A tryptophan on a β-strand was the landmark of this site on V-type ATP synthase subunit D, from an unclassified Nocardioides. Beside it ran a helix rich in alanine, whose small side chains left a shallow, nonpolar surface.

Target sequence: MPSRLHVPPGRAGQLWLVHRHEVACRAVDLLDQKLRILRNERVRRALVEERTRAAWQAAVRDADTWGRRLAEMEGQRAVRLNRPQGAAEVEVRWEQVVGVCYPAFVDVRLPDEADGGTGEAGSAILVETRRRMAAAVVAAAQQAAALAALRTLEAQEAATRRRLRSIRTRYLPLLEATMRDVAVALEEDERADILRLRWAARRSVRTLSSSPDGRSVEA

The starting minibinder, of 90 residues: MSRRMKRRFKRFRRKLEDAGIDPRLVEELIERMEAQYERFMEAAEAADDDDDDDDEAKARISMEILKIVVEILASSPRGLQLLEIFMSLL

Predicted complex (target, then binder):
């Protein structure tokens, strides 16, 4: 915000200030509403983030357990035979509150992996390890989106709070002080004009006098 | 590229290297991340977006990187480690 206002002179400046003050007050009201909505959504998304974090941590632990069992029984060869049939797909659904966009949900589809000809015991451990790995990937993607959403909302809440504080503690007081100064200056100009008009009227009345007798009266 | 984003990419690379991720994969991932960042910054500049969208830009870049990471995971035996590293940078 500028530390000084550049105001038009006279009555135009006073009207300009009244308008600016009205706009600033409406901006405060709107920012207050935005802040409440952002705070409410941040709280909701913090709960989502907590749940997705717990799910991700559990899924990773589970996948690590099965991955170690697979490595101990079949070595690294089983991991190398794990070839997907298609590309992974990630779809992010964005949502918006009060002009703030954030990732609300992610849908992950992983390709199927075929291991034809593998024995049932080896195939069972491999299949189960793949399932646990896939679950961990999905949980991680969901946690990533939840955390990004929370970070975005936290940053926007903080920015909105800073802007509100700036208007309330700096801009509005500056406008109000300037409005008082202009009002005082306009009162002084009005008083001076009234005195000039009174003085001019007294001179006019004097023009019909047979004896010139000029007198000025100052208020 | 912004100084802050350069630091985030350097930190990510270092964590991948410390974890023993294949150097070829590390280079490919970093190159794709930088390309996505540049595309987003060009699109934001063309749209004449202001600083209020900086947080949205970070989220969109993170989601594009997530897509790349998931794609690489489908072909990498060290996928969970890569995901944990990526998550640590969010």
């Amino acid at each position: 915000m500028p530390s000084r206002l550049h105001v038009p002179p006279g009555r135009a400046g006073q009207l300009w200030l009244v308008h600016r003050h009205e706009v600033a007050c409406r901006a405060v009201d709107l920012l207050d509403q935005k802040l409440r909505i952002l705070r409410n959504e941040r709280v909701r998304r913090a709960l989502v983030e907590e749940r997705t974090r717990a799910a991700w941590q559990a899924a990773v632990r589970d996948a690590d357990t099965w991955g170690r069992r697979l490595a101990e029984m079949e070595g690294q060869r089983a991991v190398r035979l794990n070839r997907p049939q298609g590309a992974a797909e990630v779809e992010v659904r964005w949502e918006q509150v009060v002009g703030v966009c954030y990732p609300a949900f992610v849908d992950v589809r992983l390709p199927d992996e075929a291991d034809g000809g593998t024995g049932e015991a080896g195939s069972a451990i491999l299949v189960e390890t793949r399932r646990r790995m896939a679950a961990a990937v999905v949980a991680a993607a969901q946690q990533a989106a939840a955390l990004a959403a929370l970070r975005t909302l936290e940053a926007q809440e903080a920015a909105t709070r800073r802007r509100l504080r700036s208007i309330r503690t700096r801009y509005l007081p500056l406008l109000e002080a300037t409005m008082r100064d202009v009002a005082v200056a306009l009162e002084e100009d009005e008083r001076a004009d009234i005195l000039r008009l009174r003085w001019a009227a007294r001179r006019s009345v004097r023009t019909l006098s047979s004896s010139p007798d000029g007198r000025s009266v100052e208020a | 590229m912004s100084r802050r984003m350069k630091r985030r990419f350097k930190r990510f690379r270092r964590k991948l290297e410390d974890a023993g991720i294949d150097p070829r994969l590390v280079e490919e991932l970093i190159e794709r991340m930088e390309a996505q960042y540049e595309r987003f910054m060009e699109a934001a500049e063309a749209a004449d977006d202001d600083d209020d969208d900086d947080d949205e830009a970070k989220a969109r870049i993170s989601m594009e990187i997530l897509k790349i990471v998931v794609e690489i995971l489908a072909s990498s035996p060290r996928g969970l480690q890569l995901l944990e590293i990526f998550m640590s940078l969010l």

The binder's third helix lay against the tryptophan, Trp94, with binder Met63 reaching between strand and helix. Its fourth helix followed the target from Met133 to Ala144. Nothing was measured at the bench: all structures and outcomes here were computed predictions. A script chose the replacements, making each design from the best one so far, called the template.

## Design 1: Positions 52 and 90

Two binder loop residues changed, Asp52 to Leu and Leu90 to Asn. The aspartate had grazed target Gln156, while the leucine had rested on target Ala144 and Leu147. The design came out about level with the template and was not kept.

Leu52 found no lasting partner. Asn90 lost Ala144, retained Leu147 and made a backbone hydrogen bond to target Arg151, while binder Asp53 gained a hydrogen bond to Gln156. Polar gains may have offset lost packing.

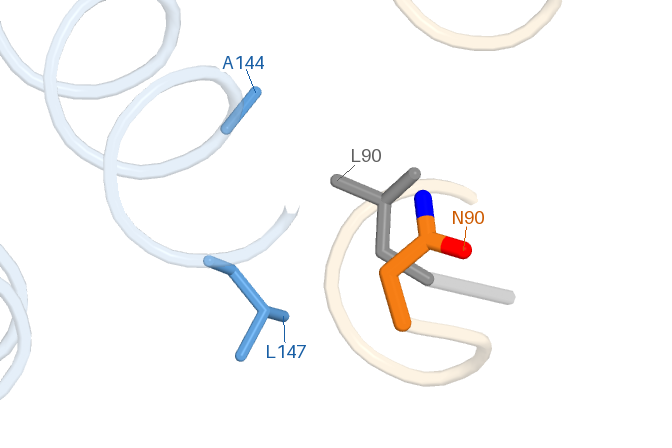
Leu90 to Asn beside target Ala144 and Leu147, with the old side chain gray, the new one orange and target residues blue. Only one of the repeated predictions is pictured each time, with dashes for its possible hydrogen bonds; a bond that most other predictions lack is treated as absent in the text.

## Design 2: Positions 63 and 86

The replacements were Met63 to Ile and Phe86 to Gly. Met63 had touched target Val92, Trp94, Pro103, Ala144 and Ala145; Phe86 had only brushed Ala144. This design was predicted to bind far worse.

It could not be placed reliably on the target. A branched isoleucine may have lacked methionine's reach, or glycine may have loosened the fourth helix.

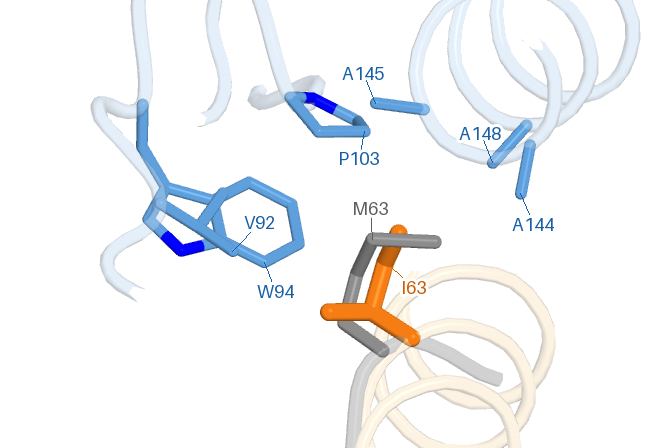
Met63 to Ile among target Val92, Trp94, Pro103, Ala144 and Ala145.

## Design 3: Position 87

Met87 to Phe altered a fourth-helix residue that lay against target Trp56, Gln143 and Ala144. The prediction was essentially unchanged, and the template stayed.

Phenylalanine kept those partners and added target Ala140. The surface apparently accepted a ring without rewarding it.

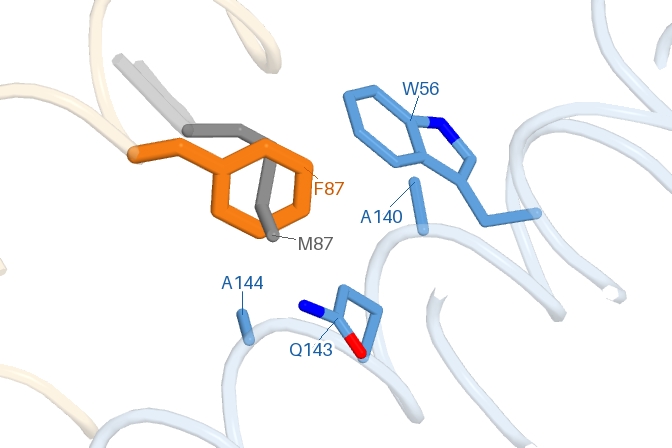
Met87 to Phe with target Trp56, Ala140, Gln143 and Ala144.

## Design 4: Position 90

Leu90 to Ile changed the binder's terminal residue, which sat on target Ala144 and Leu147. The design came out ahead in the prediction and became the template.

Isoleucine held both contacts and reached target Ala148, while binder Met87 gained target Ala140. Since leucine and isoleucine are isomers, the benefit probably came from shape, with branching nearer the backbone suiting this shallow surface.

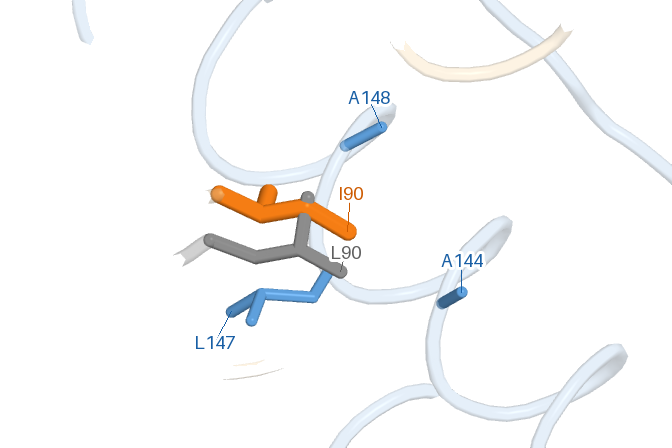
Leu90 to Ile with target Ala144, Leu147 and Ala148.

## Design 5: Position 67

In the third helix, Lys67 to Met replaced a side chain that leaned on target Val90. The result was far inferior by the score.

No dependable binding arrangement emerged. Lysine can pack with its carbon chain while keeping its charged tip in water, and that pairing may have mattered, but the Val90 contact alone did not explain so large a loss.

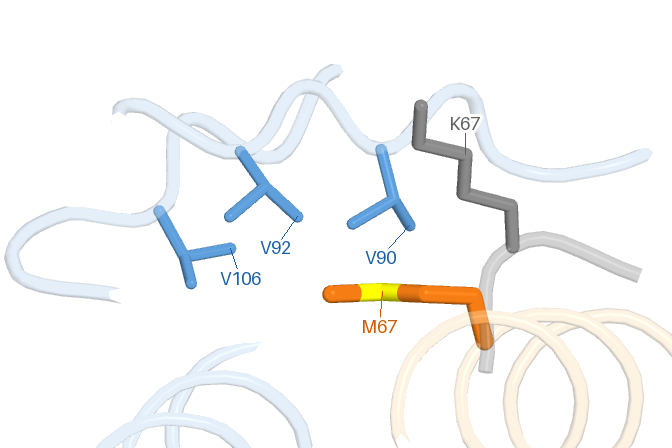
Lys67 to Met near target Val90, Val92 and Val106.

## Design 6: Positions 55, 83 and 86

This design combined Asp55 to Glu, Leu83 to Met and Phe86 to Pro. Asp55 had touched target Ala155 and hydrogen-bonded to Gln156. Leu83 had covered target Val137 and Ala140, and Phe86 had skimmed Ala144. The combination fell far behind in the prediction.

Glu55 lost the hydrogen bond, Met83 lost Val137, Pro86 made no stable contact, and binder Ile90 left target Leu147. Proline may have distorted the fourth helix, although its effect was not isolated.

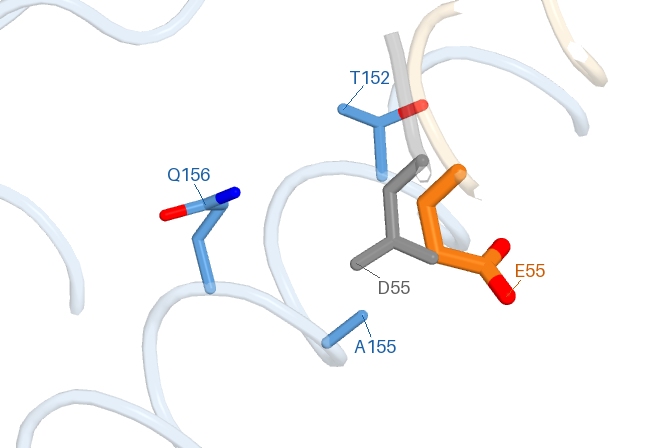
Asp55 to Glu near target Thr152, Ala155 and Gln156.

## Design 7: Positions 84 and 87

Glu84 to Asp and Met87 to Leu both lay in the fourth helix. The glutamate had scarcely reached target Trp56 and Val60; the methionine had contacted target Trp56, Ala140, Gln143 and Ala144. The pair was predicted to bind better, and both entered the template.

Asp84 now rested against Trp56, and Leu87 kept all of methionine's partners. Shorter, less flexible side chains may have fitted more snugly, but neither could be credited separately.

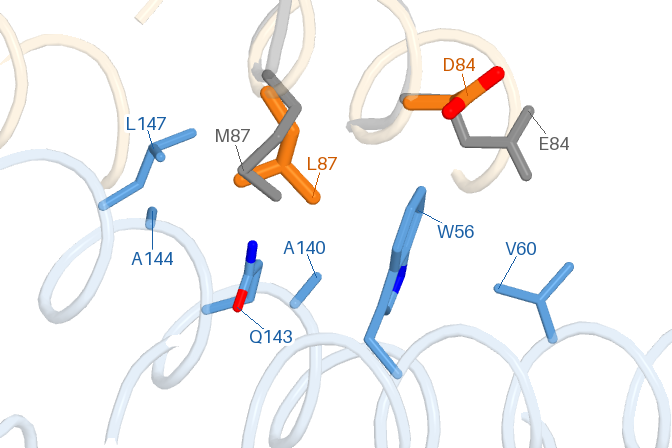
Met87 to Leu and Glu84 to Asp with target Trp56, Val60, Ala140, Gln143 and Ala144.

## Design 8: Positions 56, 74 and 90

Glu56 to Trp, Ala74 to Lys and Ile90 to Trp each enlarged a binder side chain. Glu56 had met target Cys101, Ala74 target Pro84, and Ile90 target Ala144, Leu147 and Ala148. By the score, the design was greatly inferior.

Its placement was uncertain, leaving no contacts to interpret. Crowding at any of these positions was a plausible cause.

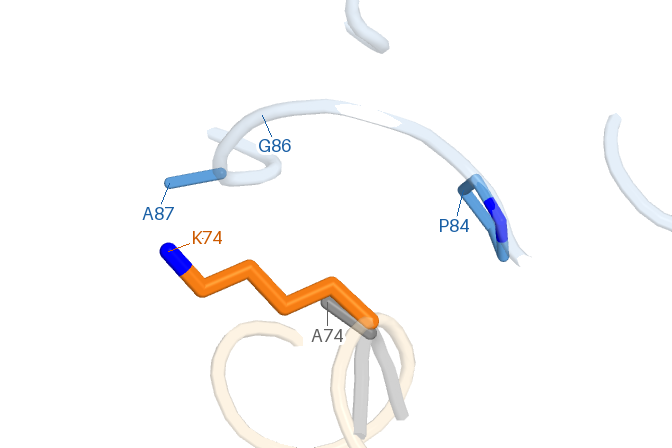
Ala74 to Lys near target Pro84, Gly86 and Ala87.

## Design 9: Positions 56, 80 and 90

Here the replacements were Glu56 to Pro, Leu80 to Lys and Ile90 to Tyr. Glu56 had adjoined target Cys101, Leu80 had lain on target Met133 and Ala136, and Ile90 on target Ala144, Leu147 and Ala148. Predicted binding was far worse.

Again the complex had no trustworthy geometry. Proline within a helix, charge on a nonpolar patch and a bulky terminal ring were all possible liabilities.

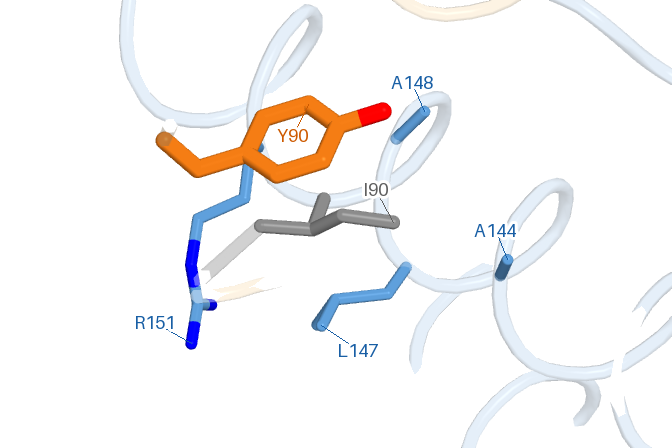
Ile90 to Tyr near target Ala144, Leu147, Ala148 and Arg151.

## Design 10: Positions 56 and 60

Glu56 to Leu and Arg60 to Phe removed charges from third-helix residues that touched target Cys101 and Trp94, respectively. The design came out behind in the prediction.

Phe60 still lay on Trp94, but Leu56 only grazed Trp94 and Cys101. Added hydrophobicity thus brought no firm new contact. The original residues, a helical turn apart, may also have steadied the binder through a salt bridge.

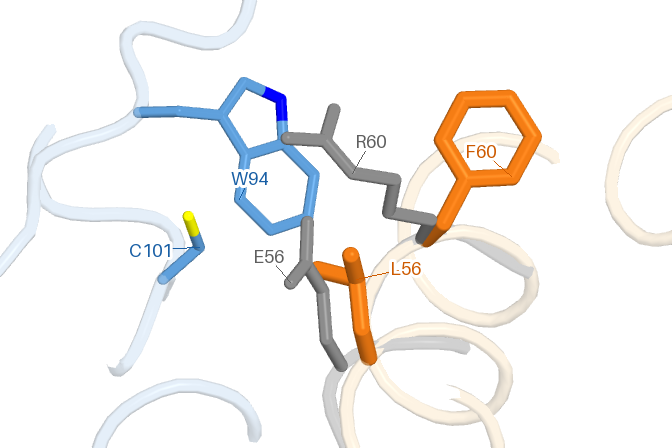
Arg60 to Phe and Glu56 to Leu with target Trp94 and Cys101.

## Design 11: Positions 55, 60 and 83

Asp55 to His and Arg60 to Asn accompanied Leu83 to Trp. On the target, the aspartate had engaged Ala155 and Gln156, the arginine Trp94, and the leucine Val137 and Ala140. The prediction put this design far behind.

His55 kept Ala155 without the hydrogen bond to Gln156, Asn60 stayed on Trp94, and Trp83 traded Val137 for target Trp56. Binder Met63 and Leu87 lost target Ala144 and Ala140, respectively, suggesting that the large ring might have propped the helices apart.

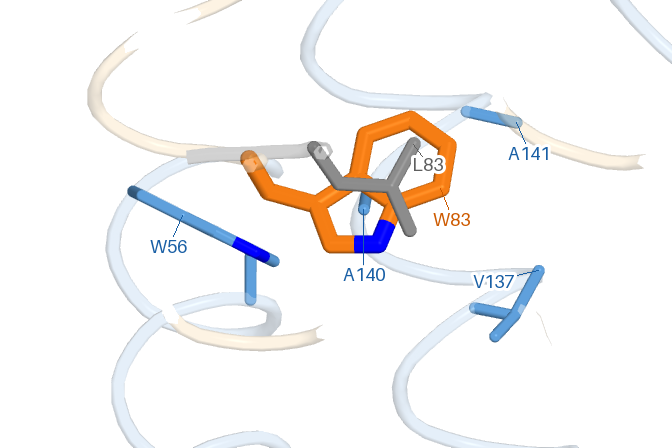
Leu83 to Trp with target Trp56, Val137, Ala140 and Ala141.

## Design 12: Position 68

Ile68 to Val trimmed a third-helix residue with no persistent target contact. The design was about equal by the score and was not adopted.

Valine likewise stayed clear of the target, so the missing carbon probably mattered little.

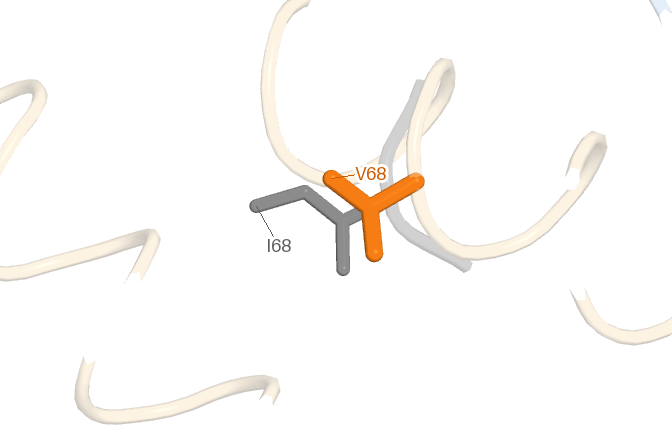
Ile68 to Val, with no target residue near enough to draw.

## Design 13: Positions 59 and 73

Ala59 to His and Leu73 to Val changed third-helix residues that sat against target Trp94 and Val137, respectively. Together they were predicted to bind far worse.

The binder took up no reliable position. Histidine may have been too large for the space beside Trp94, or valine too short to reach Val137.

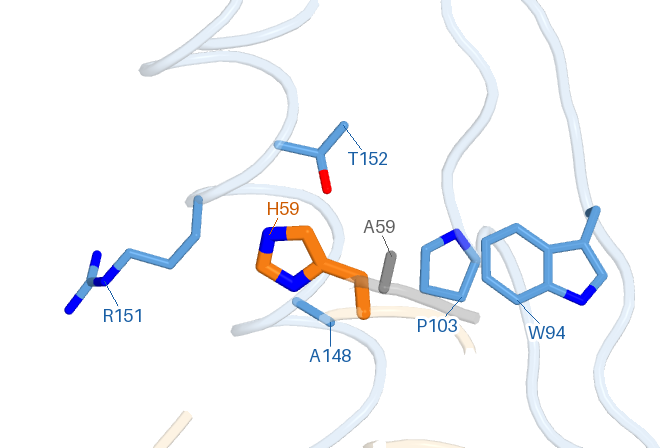
Ala59 to His near target Trp94, Pro103, Ala148, Arg151 and Thr152.

## Design 14: Positions 66, 84 and 87

This design carried Leu66 to Met, Asp84 to Ile and Leu87 to His. Leu66 had covered target Ala141 and Ala144. The other two had shared target Trp56, with Leu87 also on Ala140, Gln143 and Ala144. It proved far inferior by the score.

Met66 added target Val90 and Val106, but Ile84 disengaged and His87 retained only Trp56. Elsewhere the binder gained contacts with target Ala63 and Arg151 while losing others with Ala136, Ala148 and Ala155. Poorer coverage of the alanine-rich helix, perhaps owing partly to the polar histidine, may have outweighed the gains.

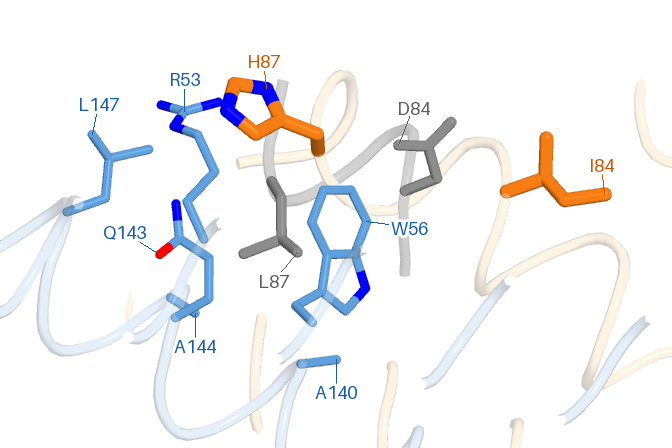
Leu87 to His and Asp84 to Ile near target Trp56, Ala140, Gln143 and Ala144.

## Design 15: Positions 48, 57 and 72

Asp48 to Gly, in a binder loop, joined Ala57 to Ile and Ile72 to Met in the third helix. None of the old residues had touched the target consistently. The design was superior by the score and became the template.

The new residues made no lasting target contacts either, so the interface did not explain the gain. Loop flexibility or the binder's internal packing may have changed.

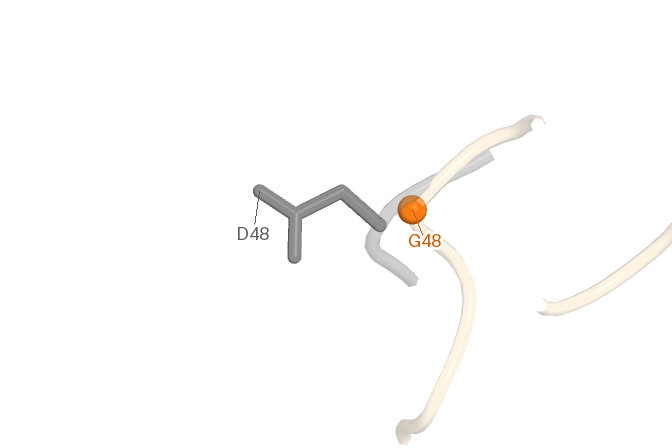
Asp48 to Gly, with the old binder laid onto the new pose and no target residue near enough to draw.

## Design 16: Positions 67, 73 and 77

Lys67 to Leu and Leu73 to Met came with Pro77 to Phe. The lysine had touched target Val90 and the leucine target Val137, while the loop proline had no regular partner. The design came out far behind in the prediction.

Leu67 and Met73 kept those contacts, and Phe77 reached target Val79 and Met133. However, the binder shifted, parting its Asp55 from target Ala155 and its Leu83 from Val137. The new ring may have displaced it, though losing Lys67 had also been costly in Design 5.

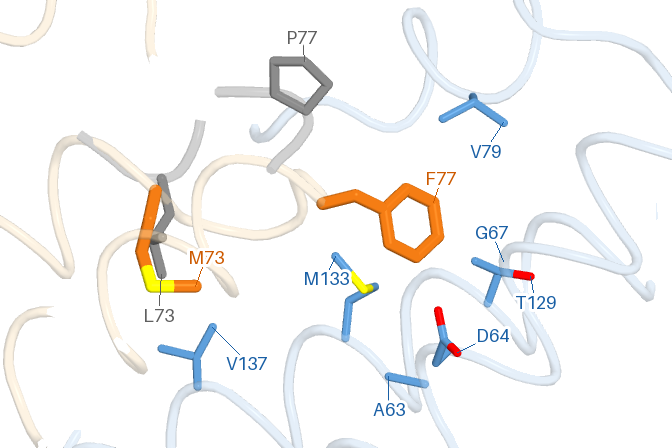
Pro77 to Phe and Leu73 to Met near target Val79, Met133 and Val137.

## What the predictions favored

Design 15 was the best overall and was predicted to bind far better than the start. It carried the new residues Gly48, Ile57, Met72, Asp84, Leu87 and Ile90.

Final sequence: MSRRMKRRFKRFRRKLEDAGIDPRLVEELIERMEAQYERFMEAAEAAGDDDDDDDEIKARISMEILKIVVEMLASSPRGLQLLDIFLSLI

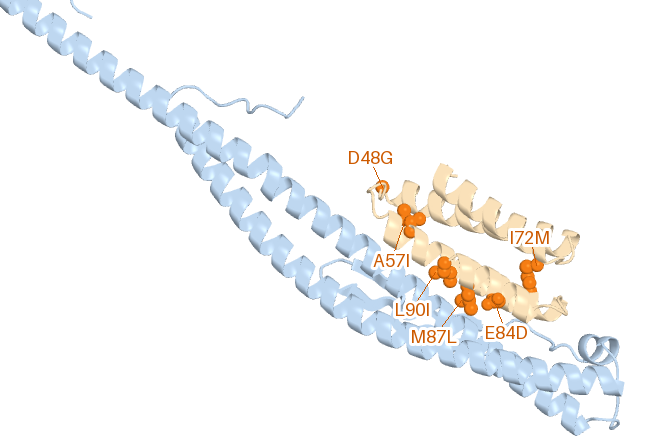
The final complex, with the target pale blue, the binder pale orange and side chains that differ from the start as orange spheres.

The predictions favored medium-sized nonpolar side chains along the target's alanine-rich helix: binder Leu66, Val70, Leu73, Leu80, Leu83, Leu87 and Ile90, with Met63 bridging to target Trp94. Isoleucine at 90 was the only gain traced to a single replacement. Position 87 also tolerated methionine or phenylalanine.

Around this core, the favored binder kept a small Ala59 against Trp94 and a charged rim. Its Asp55 hydrogen-bonded to target Gln156, while its Glu56, Arg60, Lys67 and Asp84 lay on target Cys101, Trp94, Val90 and Trp56, respectively.

The clearest thing to avoid was a nonpolar replacement for Lys67. On the weaker evidence of combined replacements, the predictions also disfavored replacing Asp55 or Glu56, putting proline or glycine in the contacting helices, placing rings at binder positions 59, 77, 83 or 90, and making 80 or 87 polar.